# Fitting a minibinder to an archaeal histone

A phenylalanine stands out as the only aromatic residue in the binding site of our target, a histone family protein from Archaea. A 76-residue minibinder lays two helices against this site.

Target: MPQQRKTHIIPRAPVARILLRAGAERVSKDAVSTFSEVLQELGEQIAQKASRIARHSGRKTVHEEDIKLAAK

Starting binder: SKKAEEKAAAKLAELLAEMKEEVVEIVIKVFKKNDDDDDDDEEIVEEINEELEPAAERYFKKFEKIVDEADKEAKS

In silico complex, binder last:
């Protein structure tokens, strides 16, 4: 159940493939929304990882270094 | 036409790297802005997404321009 719901209707892993397909025809609002969702998921994952890194280090405050480490 | 596709692929790779760097910068900005304990994780994520929405639109226009230029070169 979580694995199927997690993948969504439009897979996010092949962002470049989706963007290339959109460029073969005129770009629609749906293609822009899909691109935005991929960026938002990336930002959410980085933020969540950075919060876990700070907590693991015994801190409440997320530091810039936590965020950079989470983005690696 | 093969050269045009390789050139476009290189530009797309650079664009994706630029996008990741901006996402990181936005996340840093939002955490610095919300340094107190009043905000929960969902509010922080919402603010990140609000900052990302106009950025995604800008990057999509750059992507579209790269692909359009490659298509024009392939037809020439």
């Amino acid at each position: 159940m979580p694995q199927q719901r997690k993948t969504h209707i439009i897979p996010r892993a092949p962002v470049a493939r989706i963007l290339l397909r959109a460029g073969a025809e005129r770009v629609s609002k749906d293609a822009v929304s899909t691109f935005s969702e991929v960026l938002q998921e990336l930002g959410e994952q980085i933020a969540q990882k950075a919060s876990r890194i700070a907590r693991h280090s015994g801190r409440k405050t997320v530091h810039e270094e936590d965020i950079k480490l989470a983005a690696k | 036409s093969k050269k045009a596709e390789e050139k476009a692929a290189a530009k797309l790779a650079e664009l994706l790297a630029e996008m990741k760097e901006e996402v990181v910068e936005i996340v840093i900005k939002v955490f610095k802005k919300n340094d107190d304990d009043d905000d929960d994780d969902e509010e922080i994520v919402e603010e990140i997404n609000e900052e990302l929405e106009p950025a995604a639109e800008r990057y999509f226009k750059k992507f579209e321009k790269i692909v359009d230029e490659a298509d024009k070169e392939a037809k020439s």

Every structure and binding outcome here is computed, not measured. Each variant mutates the template, meaning the best binder so far, and only improvements carry forward.

## F to A at position 31

Q: Which bin suits this mutation: stronger binder, weaker binder, or no change?

A: Weaker, by prediction. Binder F31 rests against target A47, V62 and I67. Alanine yields no reliable pose, probably because it leaves that hydrophobic patch unfilled.

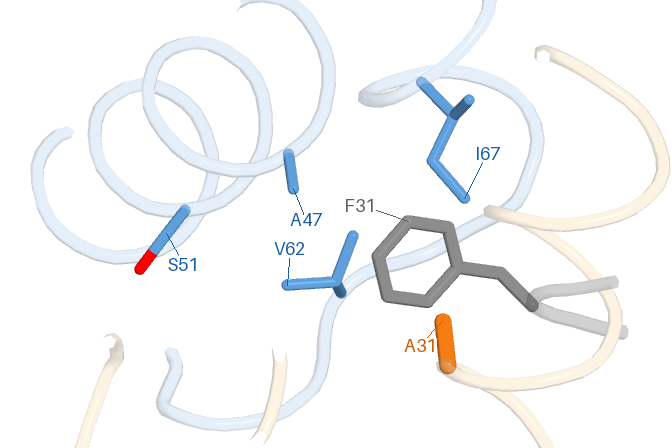
F (gray) to A (orange) at position 31, with target A47, S51, V62 and I67 in blue. These views use one predicted model apiece and draw its polar contacts as dashes; the text goes by what most predictions agree on, which may be fewer bonds.

## K to D at position 32, L to V at position 52

Q: If we swap these in, does the binder hold on differently?

A: Not really; predicted binding is similar. Position 32 loses its salt bridge to target E64, while the pose shifts and binder V52 and V23 gain target L39, perhaps compensating.

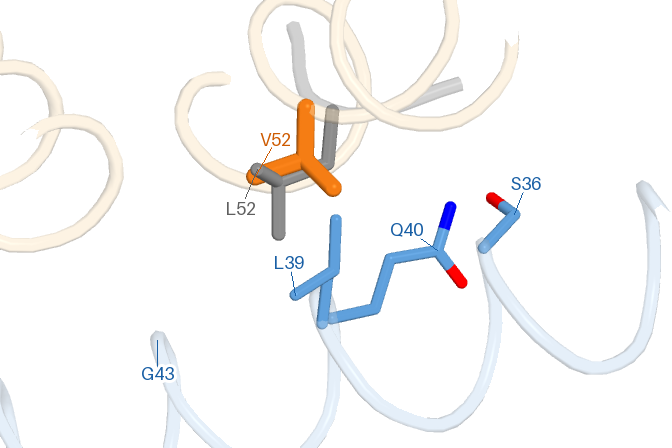
L to V at position 52, with target L39 and Q40.

## D to Q at position 35, E to L at position 53

Q: True or false: this variant binds less well than the template.

A: False; it is expected to bind about as well. Before and after, binder loop position 35 only grazes target T61, and position 53 grazes target S36.

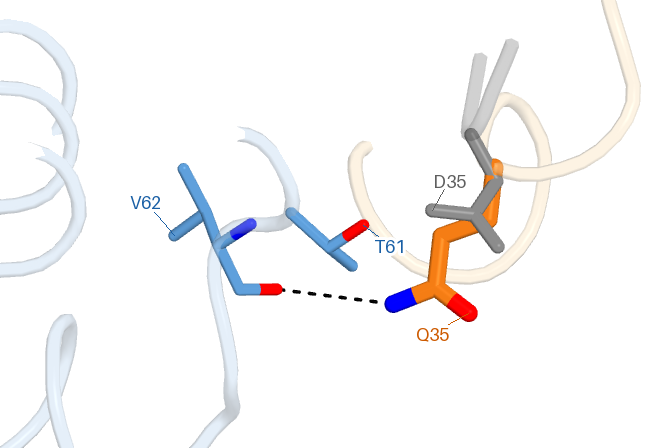
D to Q at position 35, with target T61 and V62.

## D to L at position 41

Q: Sort this mutation: stronger, weaker, or unchanged?

A: Far stronger in the model, making this the template. Binder D41 has no steady partner, whereas leucine meets target A47, Q48 and S51 in a shifted pose. A nonpolar side chain probably settles against this helix more easily than a carboxylate, which prefers water.

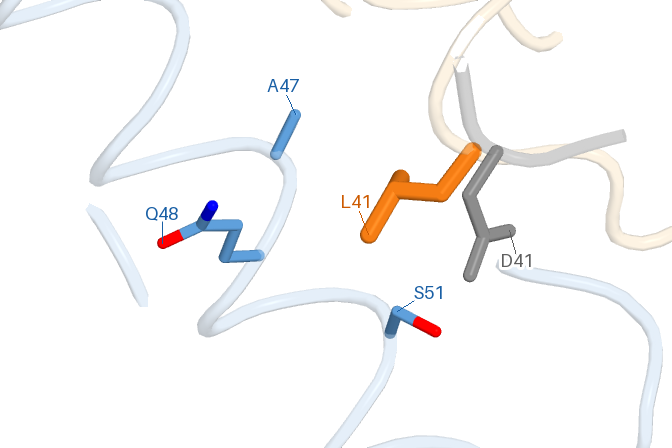
D to L at position 41, with target A47, Q48 and S51.

## M to W at position 19, F to I at position 31

Q: Does this pair alter the binder's hold?

A: Yes, its predicted hold is far poorer. Binder M19 lies against target F35 and L39, and binder F31 against target A47, V62 and I67; the variant cannot be placed confidently. Tryptophan may crowd its site, isoleucine may underfill its own, or both.

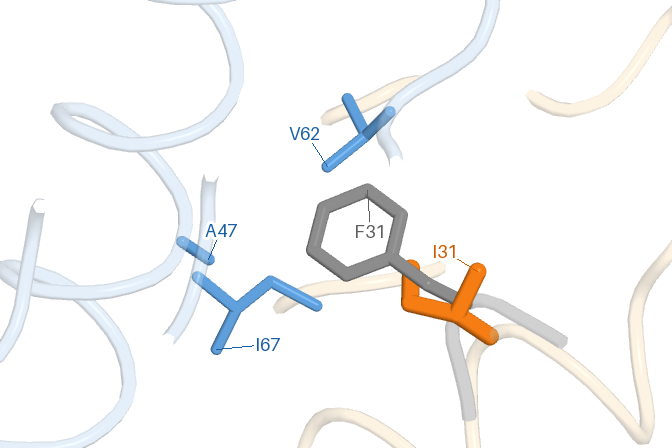
F to I at position 31, overlaid on the template's pose, with target A47, V62 and I67.

## V to I at position 27, F to A at position 60

Q: True or false: these mutations weaken binding.

A: True, as modelled. Binder I27 adds target G43, but position 60 loses target R26 and V32, and binder N49 loses its hydrogen bond to target Q40. Removing the ring is a plausible cause, though neither mutation is isolated.

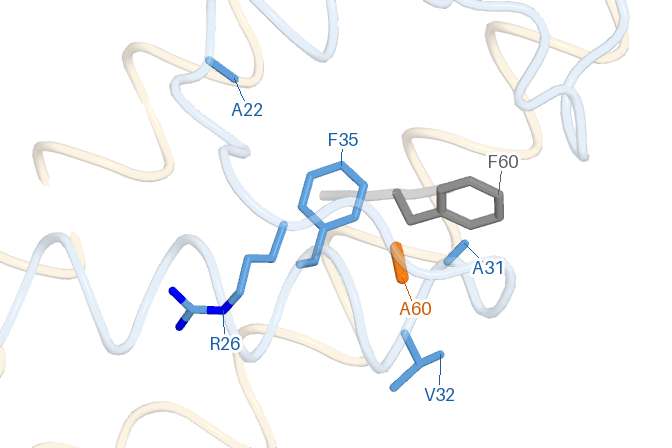
F to A at position 60, with target R26, A31, V32 and F35.

## A to G at position 17

Q: Stronger binder, weaker binder, or no change?

A: No change is predicted. Neither residue makes lasting contact with the target.

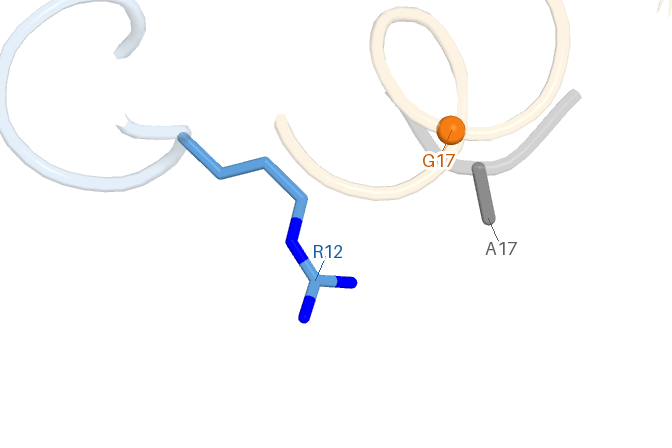
A to G at position 17, with target R12.

## M to L at position 19, F to N at position 60

Q: With these swapped in, does the grip change?

A: Yes, the computed grip loosens. Binder L19 keeps target F35 and L39, but the pose shifts and position 60 retains only target F35, losing R26, A31 and V32. Small, polar asparagine seems a poor substitute for the ring, although leucine may contribute.

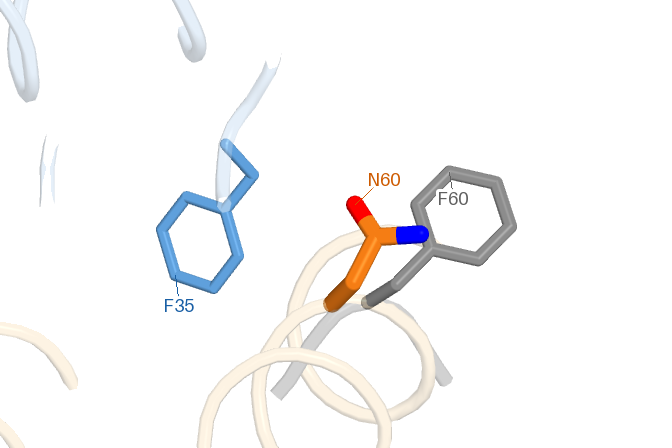
F to N at position 60, with target F35 and the template overlaid on the new pose.

## N to K at position 49, A to G at position 56

Q: True or false: this pair binds less well than the template.

A: False; predicted binding improves, and both mutations carry forward. Binder K49 keeps the backbone hydrogen bond with target Q40 and adds a salt bridge to target E44. Binder G56 only brushes target F35 and S36, where alanine packs, while binder E53 gains a backbone hydrogen bond with target S36. The charge pairing may help, but either mutation could be responsible.

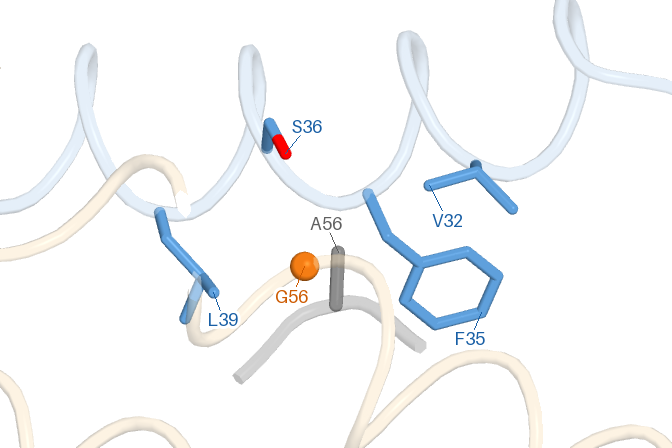
A to G at position 56, with target V32, F35, S36 and L39.

## F to M at position 63

Q: Where does this belong: stronger, weaker, or unchanged?

A: Weaker, the prediction says. Methionine keeps target L19 and F35 but loses A22, and binder K20 leaves target L42. A flexible chain may pack less effectively here than a flat ring.

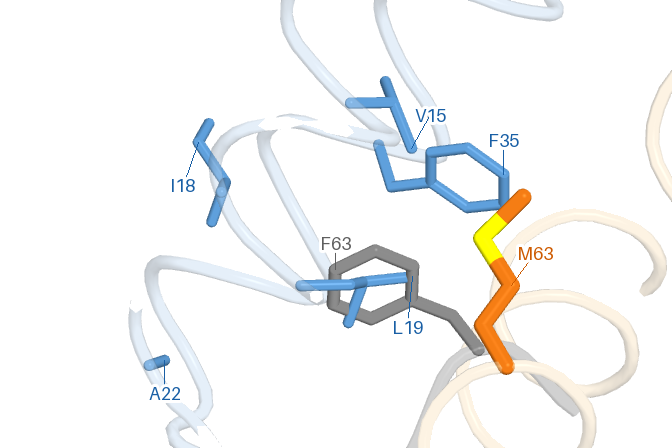
F to M at position 63, with target L19, A22 and F35.

## V to I at position 45, F to Y at position 63

Q: Does this variant hold the target any differently?

A: Yes, it is predicted to hold better and becomes the template. Binder I45 reaches beyond target E44 to A47 and Q48. The pose shifts, and binder Y63 keeps target F35 while losing L19 and A22. Isoleucine's broader packing may explain the gain, but tyrosine's share is unknown.

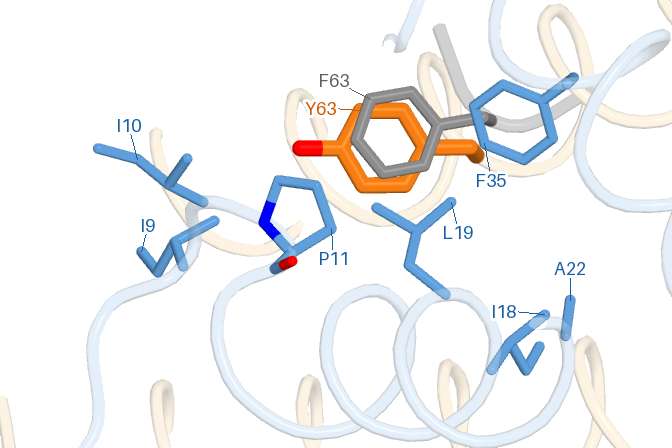
F to Y at position 63, with target L19, A22 and F35.

## V to F at position 27, F to L at position 60

Q: True or false: with these mutations, binding falls below the template's.

A: True, by a large predicted margin. Binder V27 sits against target I46 and I67, and binder F60 against target A31, V32 and F35. The variant has no dependable pose, so crowding at 27 and thinner packing at 60 remain guesses.

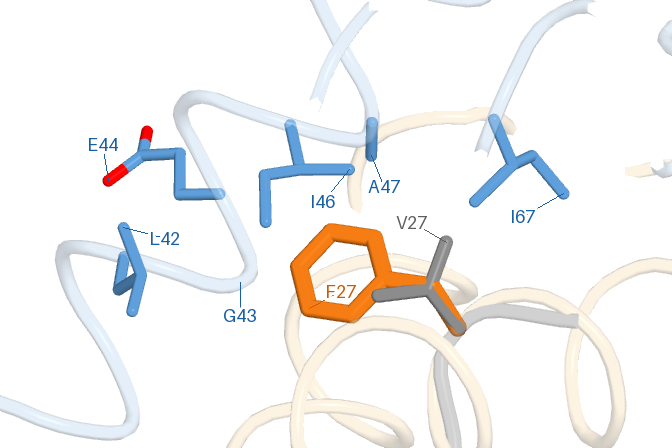
V to F at position 27, overlaid on the template's pose, with target G43, I46, A47 and I67.

## L to I at position 16, Y to E at position 59

Q: Pick a bin: stronger, weaker, or no change?

A: Weaker, as computed. Position 16 trades target P14 and I18 for V15 and L19, while position 59 keeps target F35 but loses L39. Glutamate's charge probably suits this oily surface poorly, though either mutation could hurt.

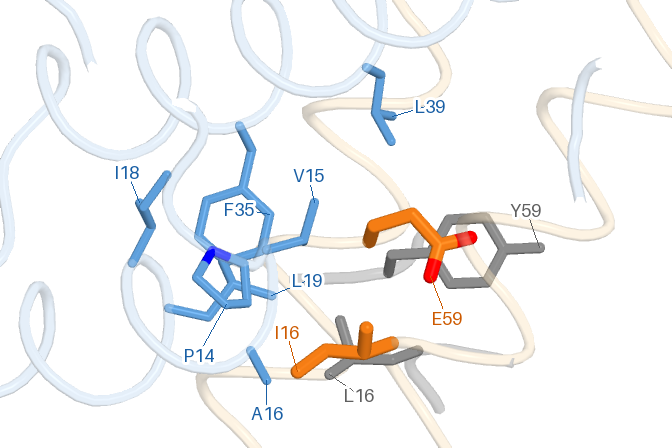
L to I at position 16 and Y to E at position 59, with target P14, V15, I18, L19, F35 and L39.

## V to I at position 67

Q: Does isoleucine here change the binder's hold?

A: Not really, in the model. Neither side chain engages the target steadily.

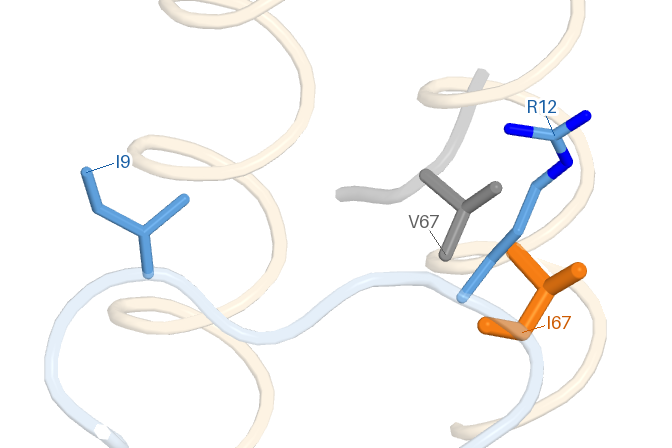
V to I at position 67, with target I9 and R12.

## E to A at position 57

Q: True or false: alanine here weakens binding.

A: False; expected binding stays about level. Both residues merely skim target V32.

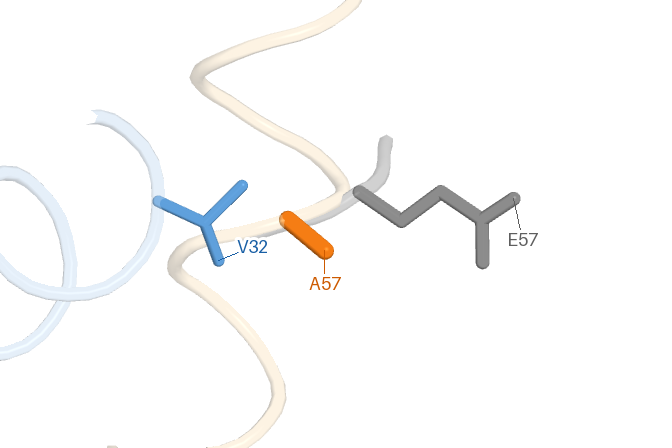
E to A at position 57, with target V32.

## A to L at position 70

Q: Is this binder stronger, weaker, or unchanged?

A: Essentially unchanged, by prediction. Like alanine, the larger leucine finds no stable target partner.

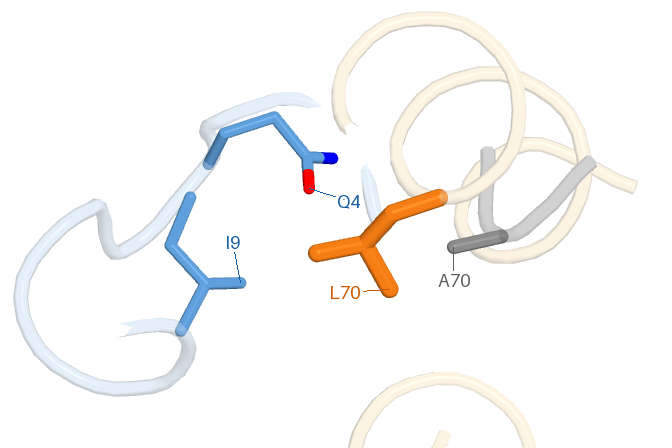
A to L at position 70, with target Q4 and I9.

## V to M at position 27

Q: If we swap in methionine, does the hold differ?

A: Yes, the modelled hold weakens greatly. Methionine adds target G43 and A47 to I46 and I67, but the pose shifts: binder I45 loses target Q48, and binder I48 loses target G43. The longer side chain seems to gain contacts at the expense of the binder's second helix.

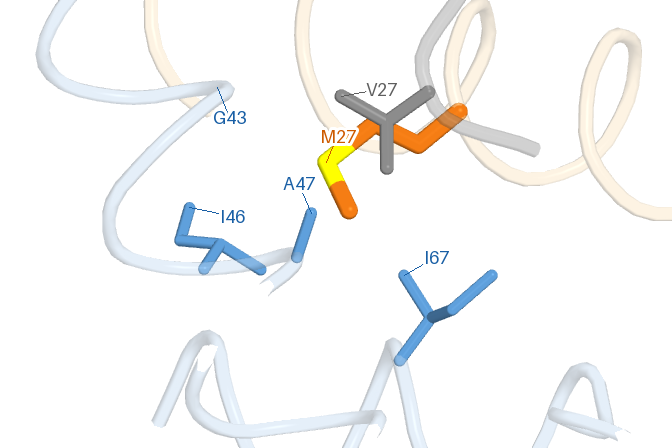
V to M at position 27, with target G43, I46, A47 and I67.

## What this target wants

The best design combines D to L at position 41, V to I at 45, N to K at 49, A to G at 56 and F to Y at 63. Its interface is confidently modelled, and it is predicted to bind far better than the start.

Final binder: SKKAEEKAAAKLAELLAEMKEEVVEIVIKVFKKNDDDDDDLEEIIEEIKEELEPAGERYFKKYEKIVDEADKEAKS

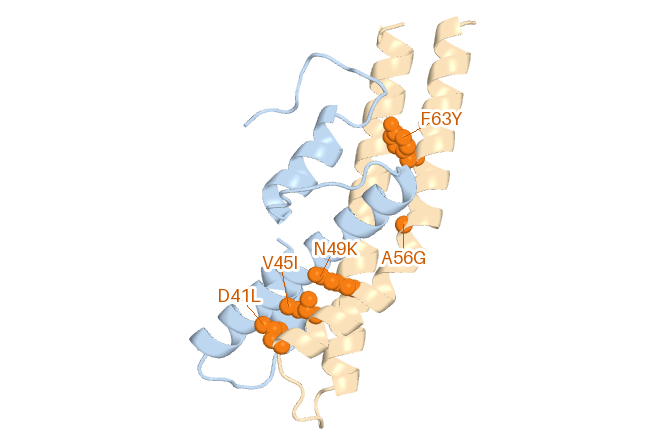
The final complex, with the target pale blue, the binder pale orange and side chains that differ from the start as orange spheres.

On the binder's first helix, the predictions favor a large ring at 31 against target A47, V62 and I67, beside a compact valine at 27. On the second, they favor nonpolar leucine at 41, the one gain traced to a single mutation. Hydrophobic I45 and positive K49, both meeting target E44, are also favored, though each arrives with another mutation.

Around target F35, the predictions favor keeping binder M19 and aromatic residues at 59, 60 and 63, with only 63 tested alone. They disfavor shrinking 31, enlarging 27 or removing those rings, and they show little response to mutations at peripheral binder positions such as 17, 57, 67 and 70.